Researcher: The target is the UPF0502 protein Sbal_1765 from Shewanella baltica, with this sequence: MELTLHEARVIGCLLEKEITTPEQYPLSLNSLTLACNQKTSREPVLELSETQVQIAVDSLNRKRLISEQSGFGSRVVKYKHRFCNTEFSELQLSPAALAIVCLLLLRGPQTPGELRTRSNRLHEFKDVIEVEDCIRQLMNREKPFLKQLPREAGRRESRYVELFSAASSQLETAQPESASHTVAHVAVSLDAEPLELTKRVTELEQQVAELTQKLDELIASLS

The starting design is a 65-residue minibinder: QDLANGGYSPEEQEEILLDELDDALFREMAKLDEEAERNGPDEAARRRTERAYERLRREIIEYLQ

The two are predicted to dock like this:
Amino acid sequence: MELTLHEARVIGCLLEKEITTPEQYPLSLNSLTLACNQKTSREPVLELSETQVQIAVDSLNRKRLISEQSGFGSRVVKYKHRFCNTEFSELQLSPAALAIVCLLLLRGPQTPGELRTRSNRLHEFKDVIEVEDCIRQLMNREKPFLKQLPREAGRRESRYVELFSAASSQLETAQPESASHTVAHVAVSLDAEPLELTKRVTELEQQVAELTQKLDELIASLS
Amino acid sequence: QDLANGGYSPEEQEEILLDELDDALFREMAKLDEEAERNGPDEAARRRTERAYERLRREIIEYLQ
Repeated sequence: MELTLHEARVIGCLLEKEITTPEQYPLSLNSLTLACNQKTSREPVLELSETQVQIAVDSLNRKRLISEQSGFGSRVVKYKHRFCNTEFSELQLSPAALAIVCLLLLRGPQTPGELRTRSNRLHEFKDVIEVEDCIRQLMNREKPFLKQLPREAGRRESRYVELFSAASSQLETAQPESASHTVAHVAVSLDAEPLELTKRVTELEQQVAELTQKLDELIASLS
Repeated sequence: QDLANGGYSPEEQEEILLDELDDALFREMAKLDEEAERNGPDEAARRRTERAYERLRREIIEYLQ
């Protein structure tokens, strides 16, 4: 399997939204384009047109990695992935493995610490050790799904990359290192700051929910 | 939220908050897209949602700096 950048973005978005917003899955072309162009959790940040996304979808359909759905009382075609864990896919991934692959498809090379931090809305890892164990399982295969990159100067951990996309598979493979578990927990605990931040996050989530409710009420009043 | 229980750096906390905001935006825009199928496009609602998102995104970034 060899995905282009845009194909990897599309597959990553379908994987993500099936987990995080299942009520909005499968996705229309419009929703899929919005997901591809999110400003956060996307590396690089893209500004794809619906035409560019459709081209990627058509290519993925020829690869049998996406399916179309219609006829649910909607006039628009919706898209589902066939990348893994479907009756028509050969690839089977645990929930943990799926979260890691999804993050790597969407953001490129990442350290185990970054994966741990970013994964909570996809899969709750207990700690970075569980992430590293999952990475090891994904690498210890006849055809590995991930590889380790050389550790960059100034970084405490090596980054890992998925091997489904062509660009990622071209990166140089790291030499093995012995201290794989030390960096993710070196981040200083911010217990006092996390409590204050948690309060602010809750306030922001409430503001977003209130905005959503107000917009829903406005939309209903127009019908 | 797990932020209180983890040793997340300010940069990690920012990313987590922005992820939650982007999920909320995605949900709202998907609802607007579905409503547009039934009732036609509502450009004003779309623009209001975009402005609220931009404001909240800016607030998160400024709070954690």

Where does it sit?

Modeller: The binder's first helix lies across a largely polar site that includes target K17, S28, S31, T40 and R121. The binder also meets the target's C-terminal helix. All structures and outcomes here are computed predictions, with no binding measurements behind them.

Researcher: Taking the start as the working design, what does D42I do, in the loop between the binder's helices?

Modeller: The mutant comes out far behind in the prediction. Neither side chain has a consistent target contact, but the binder moves, losing hydrogen bonds from its E37 to target S74 and its R57 to target T40. The effect may be indirect, since aspartate often suits a turn better than isoleucine.

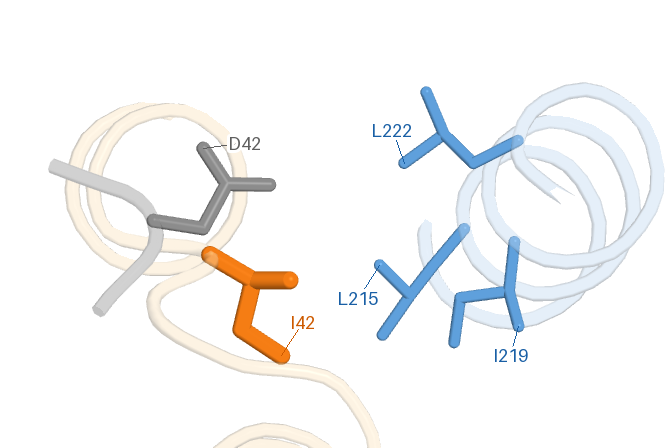
D42I with target L215, I219 and L222, showing the old side chain in gray, the new in orange and target residues in blue. These views use one predicted model apiece and draw its polar contacts as dashes; the description keeps to bonds found in a majority of the models.

Researcher: And F26Q, in the first helix?

Modeller: Predicted binding is weaker. Phenylalanine nestles among target K17, T21, Q24, L27, S31, L34 and A35. Glutamine keeps K17 and hydrogen-bonds to the S31 backbone, which apparently does not repay the lost nonpolar packing.

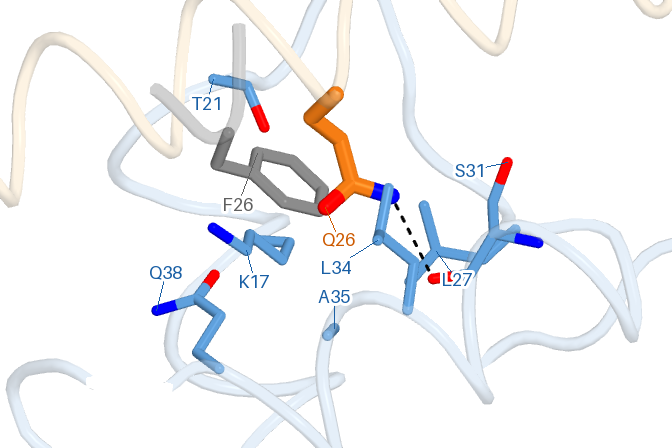
F26Q with target residues including K17, L27, S31 and L34.

Researcher: What about D22L, a turn earlier?

Modeller: The predicted effect is strongly negative. Aspartate hydrogen-bonds to the side chain and backbone of target T40, whereas the mutant cannot be placed reliably. Leucine probably suits this polar loop poorly.

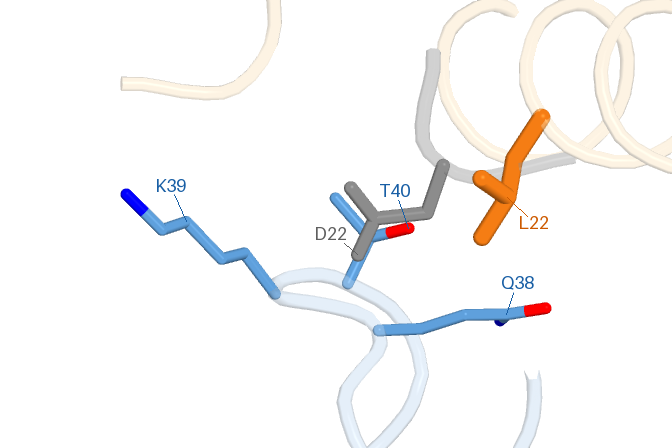
D22L with target Q38, K39 and T40.

Researcher: How does L32F fare, further along that helix?

Modeller: It comes out behind in the prediction. Leucine only grazes target I219, and phenylalanine finds no lasting partner. The binder shifts, its F26 leaving target Q24 and its D33 leaving target N30, so the larger ring may disturb how the helix sits.

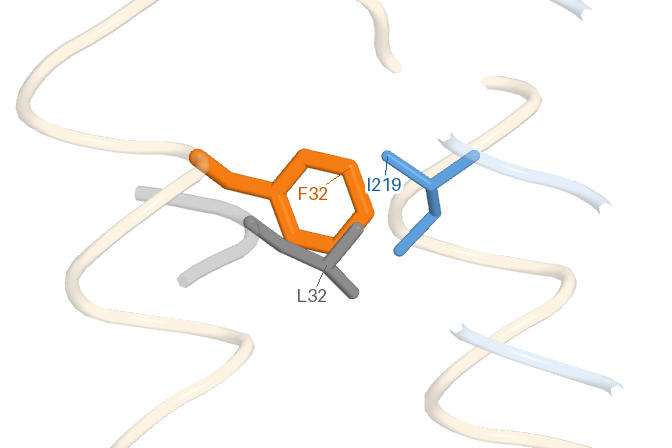
L32F with target I219.

Researcher: What happens with A4M, in the binder's N-terminal loop?

Modeller: Predicted binding is about the same, so alanine stays. Its backbone hydrogen bond to target T198 disappears as the pose shifts, and methionine makes no stable contact. That bond seems to matter little.

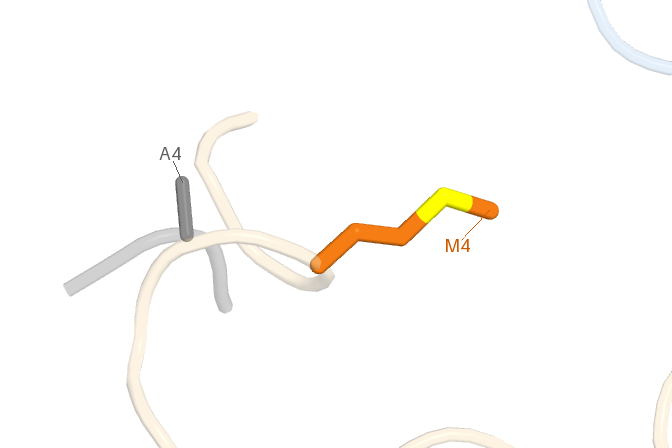
A4M, with the old binder laid onto the new pose and no target residue near enough to draw.

Researcher: And E20I, in the first helix?

Modeller: The predicted effect is roughly neutral. Glutamate sits near the similarly charged target E205, while isoleucine rests against target V208. That looks favorable, but binder R57 loses its hydrogen bond to target T40, perhaps offsetting any gain. The substitution is not kept.

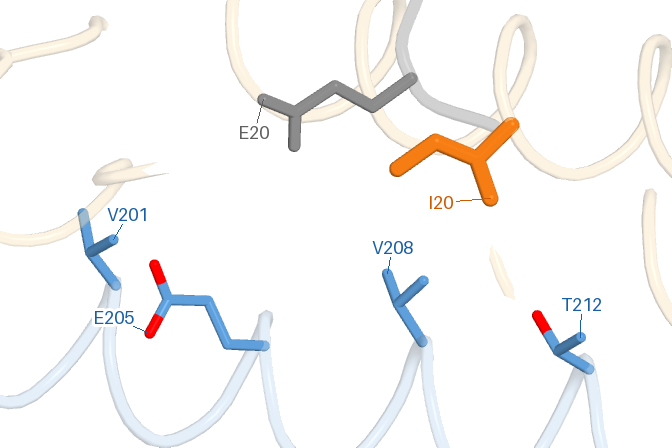
E20I with target V201, E205, V208 and T212.

Researcher: What does nearby L18Y do?

Modeller: Predicted binding is much weaker. Both side chains lean on target T40, but with tyrosine the binder moves and its R57 loses target K39 and T40. The ring may be too bulky beside this loop.

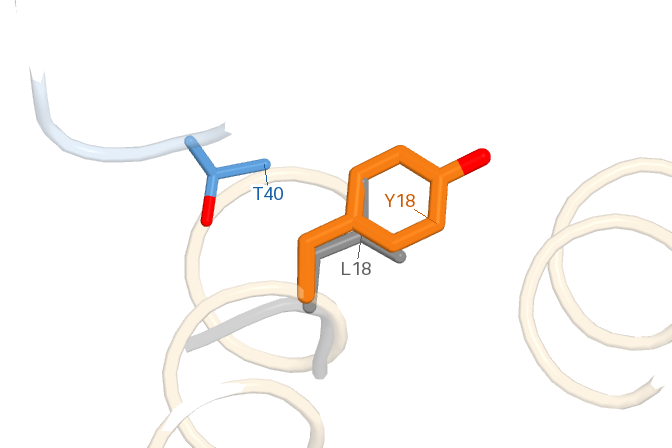
L18Y with target T40, the old binder laid onto the new pose.

Researcher: How about D33E, later in the same helix?

Modeller: This mutant comes out ahead in the prediction and becomes the working design. Both acids hydrogen-bond to target S28. Packing against target N30 goes, while binder D22 gains contact with target Q38. Glutamate's extra methylene may let it reach the serine with the helix better seated.

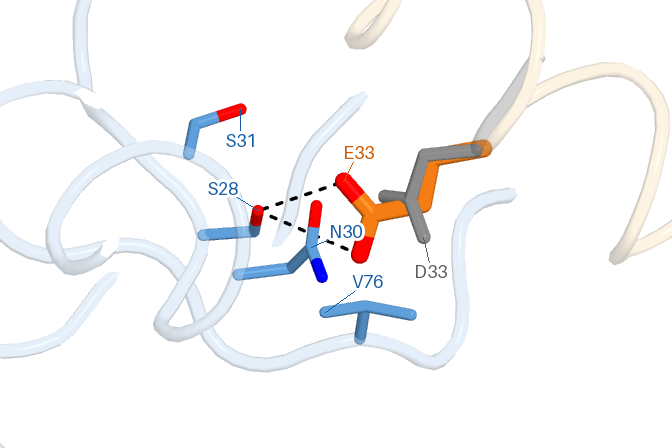
D33E with target S28, N30, S31 and V76, the old binder laid onto the new pose.

Researcher: On that background, what does F26W do?

Modeller: It comes out about level in the prediction, so phenylalanine stays. Tryptophan keeps the same target neighbors, adding L34 and a hydrogen bond to the S31 backbone. Elsewhere contacts are traded: binder I16 gains target T117, while binder R27 loses its bond to the target T20 backbone. The bigger ring seems merely tolerated.

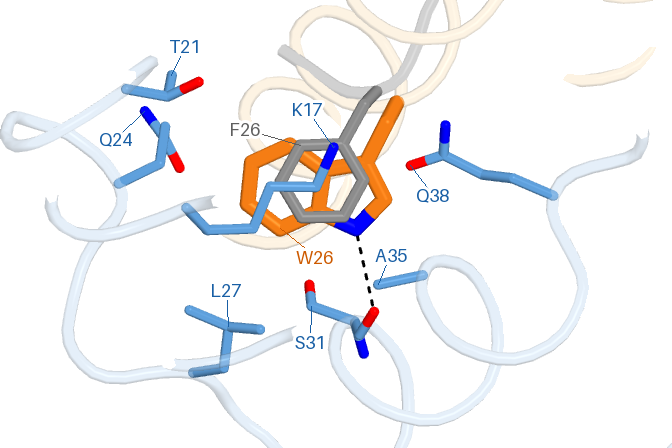
F26W with target residues including K17, Q24 and S31, the old binder laid onto the new pose.

Researcher: And E33L?

Modeller: The predicted effect is large and negative. Leucine touches target N30 but cannot hydrogen-bond to target S28, and in the shifted pose binder L18 and D22 lose packing against target T40 and Q38. This suggests that the bond to the serine helps position the helix.

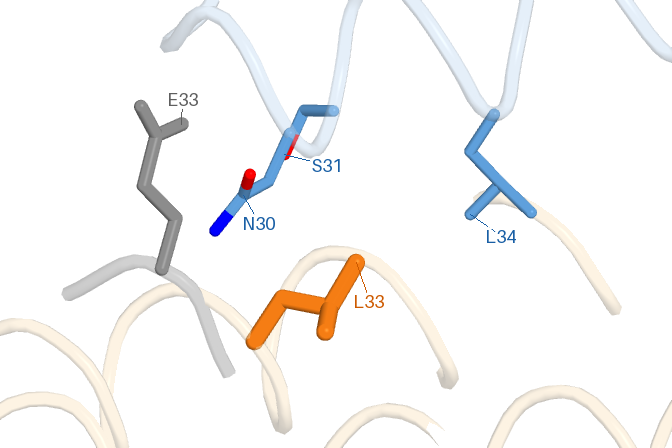
E33L with target N30, S31 and L34, the old binder laid onto the new pose.

Researcher: What does D22L do with binder E33 in place?

Modeller: Again it falls far behind in the prediction. Aspartate contacts target Q38 and hydrogen-bonds to target T40, while the leucine mutant has no trustworthy placement. Glutamate at binder position 33 does not appear to compensate.

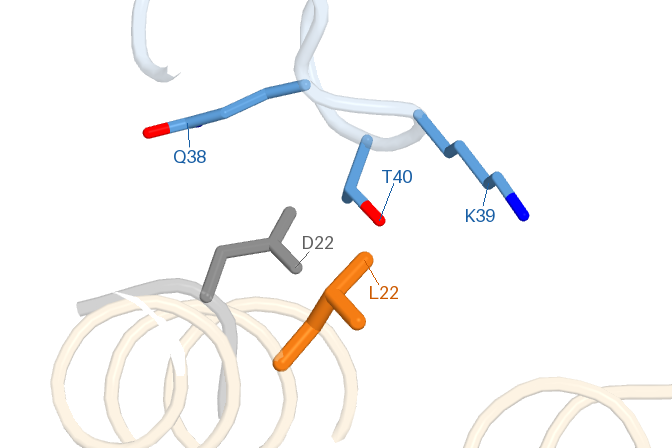
D22L with target Q38, K39 and T40, the mutant laid onto the earlier design's pose.

Researcher: What about F26L?

Modeller: Predicted binding is stronger, and the substitution joins D33E in the working design. Of the ring's target partners, leucine keeps only K17 and S31. However, the binder resettles: its D23 hydrogen-bonds to target T20, its R27 meets target Q24, and its E37 hydrogen-bonds to the target R75 backbone. A smaller hydrophobic side chain may allow that fit. Among the losses is the bond from binder D22 to target T40, so that bond alone probably does not explain the aspartate's value.

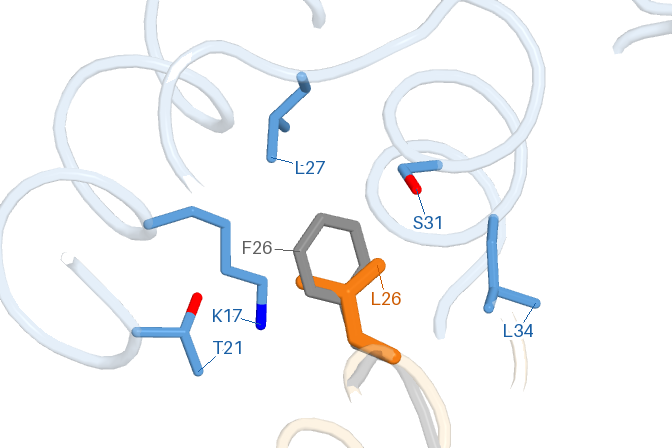
F26L with target K17, T21, L27, S31 and L34, the old binder laid onto the new pose.

Researcher: How does D23N fare, a turn away?

Modeller: Predicted binding hardly changes, and aspartate stays. It forms salt bridges with target K17 and R121 and a hydrogen bond to target T20. Asparagine gives those up, hydrogen-bonding to K17 and still touching target T21. A neutral polar group seems sufficient, though new contacts with the target's C-terminal helix may compensate.

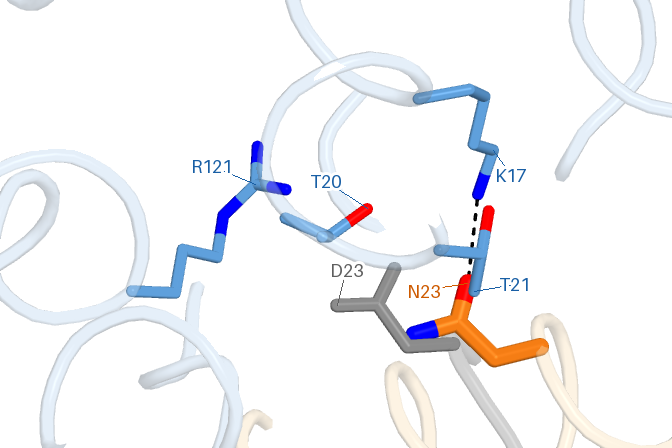
D23N with target K17, T20, T21 and R121.

Researcher: And L64I, at the end of the binder's second helix?

Modeller: The predicted effect is about neutral, so it is not carried forward. Leucine has no persistent contact, while isoleucine reaches target L204 in a shifted pose. This peripheral packing apparently adds little.

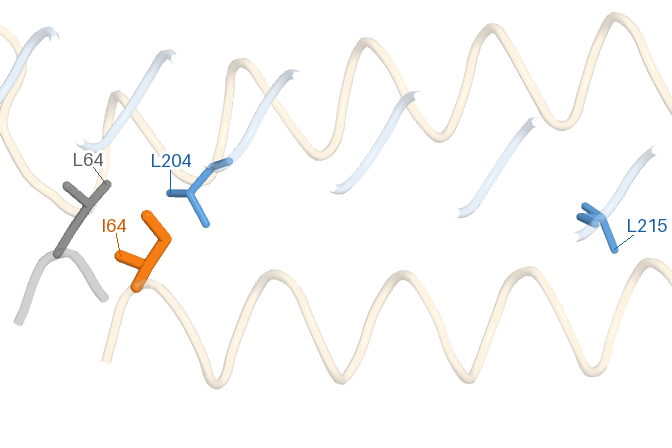
L64I with target L204 and L215.

Researcher: What does Y63A do next door?

Modeller: It comes out essentially level in the prediction, leaving the working design unchanged. Tyrosine touches target R200 in the starting design, but here neither it nor alanine holds a target contact, which may be why the ring is dispensable.

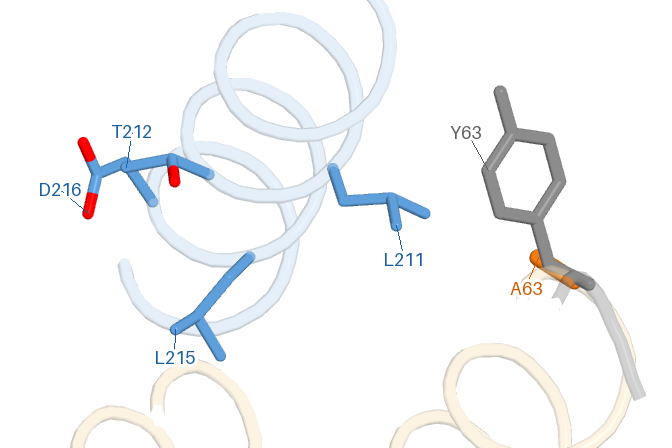
Y63A with target L211, T212, L215 and D216.

Researcher: And E33I, in the first helix?

Modeller: Predicted binding is far weaker. Glutamate hydrogen-bonds to target S28 and lies against target V76, whereas the mutant's position on the target is uncertain. Like leucine, isoleucine lacks a polar group for the serine, and its branching may also strain the helix.

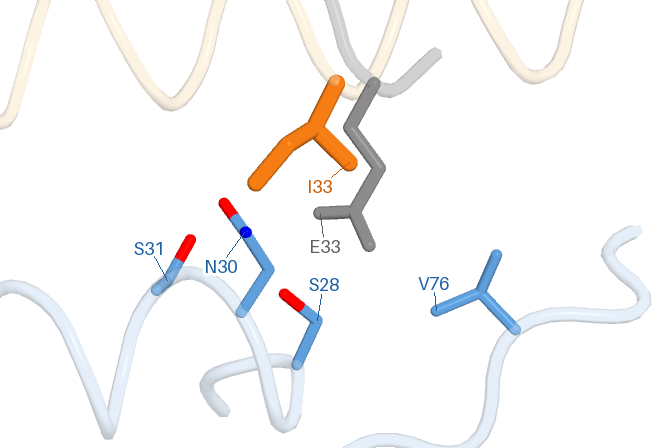
E33I with target S28, N30, S31 and V76, the mutant laid onto the earlier design's pose.

Researcher: Which design ranks best overall?

Modeller: D33E+F26L, which comes out far ahead of the start in the prediction and has a confidently modelled interface: QDLANGGYSPEEQEEILLDELDDALLREMAKLEEEAERNGPDEAARRRTERAYERLRREIIEYLQ

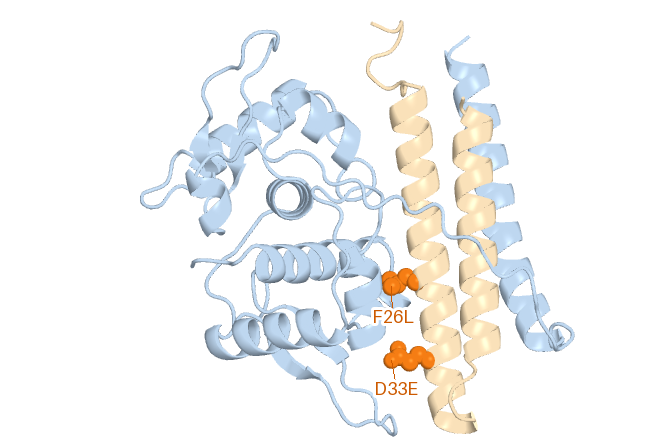
The whole final complex, with the target pale blue, the binder pale orange and the D33E+F26L side chains as orange spheres.

Researcher: What does this target want from a binder?

Modeller: The predictions favor an interface carried by the binder's first helix. Position 33 does best with an acid that reaches target S28, glutamate ahead of aspartate. Position 26, beside target K17 and S31, prefers a hydrophobic side chain, with leucine ahead of the aromatics. Aspartate at 22 and leucine at 18 suit the target loop around T40, while 23 accepts aspartate or asparagine.

Binder E15, D19 and R27 form modelled salt bridges with target R107, R121 and E23, respectively. Binder E37 engages target S74 to V76, and binder R57 meets target K39 and T40, although no substitution tests these positions.

The predictions disfavor leucine at binder position 22, leucine or isoleucine at 33, glutamine at 26, tyrosine at 18, phenylalanine at 32 and isoleucine at loop position 42. They are largely indifferent to the substitutions at 4, 20, 63 and 64.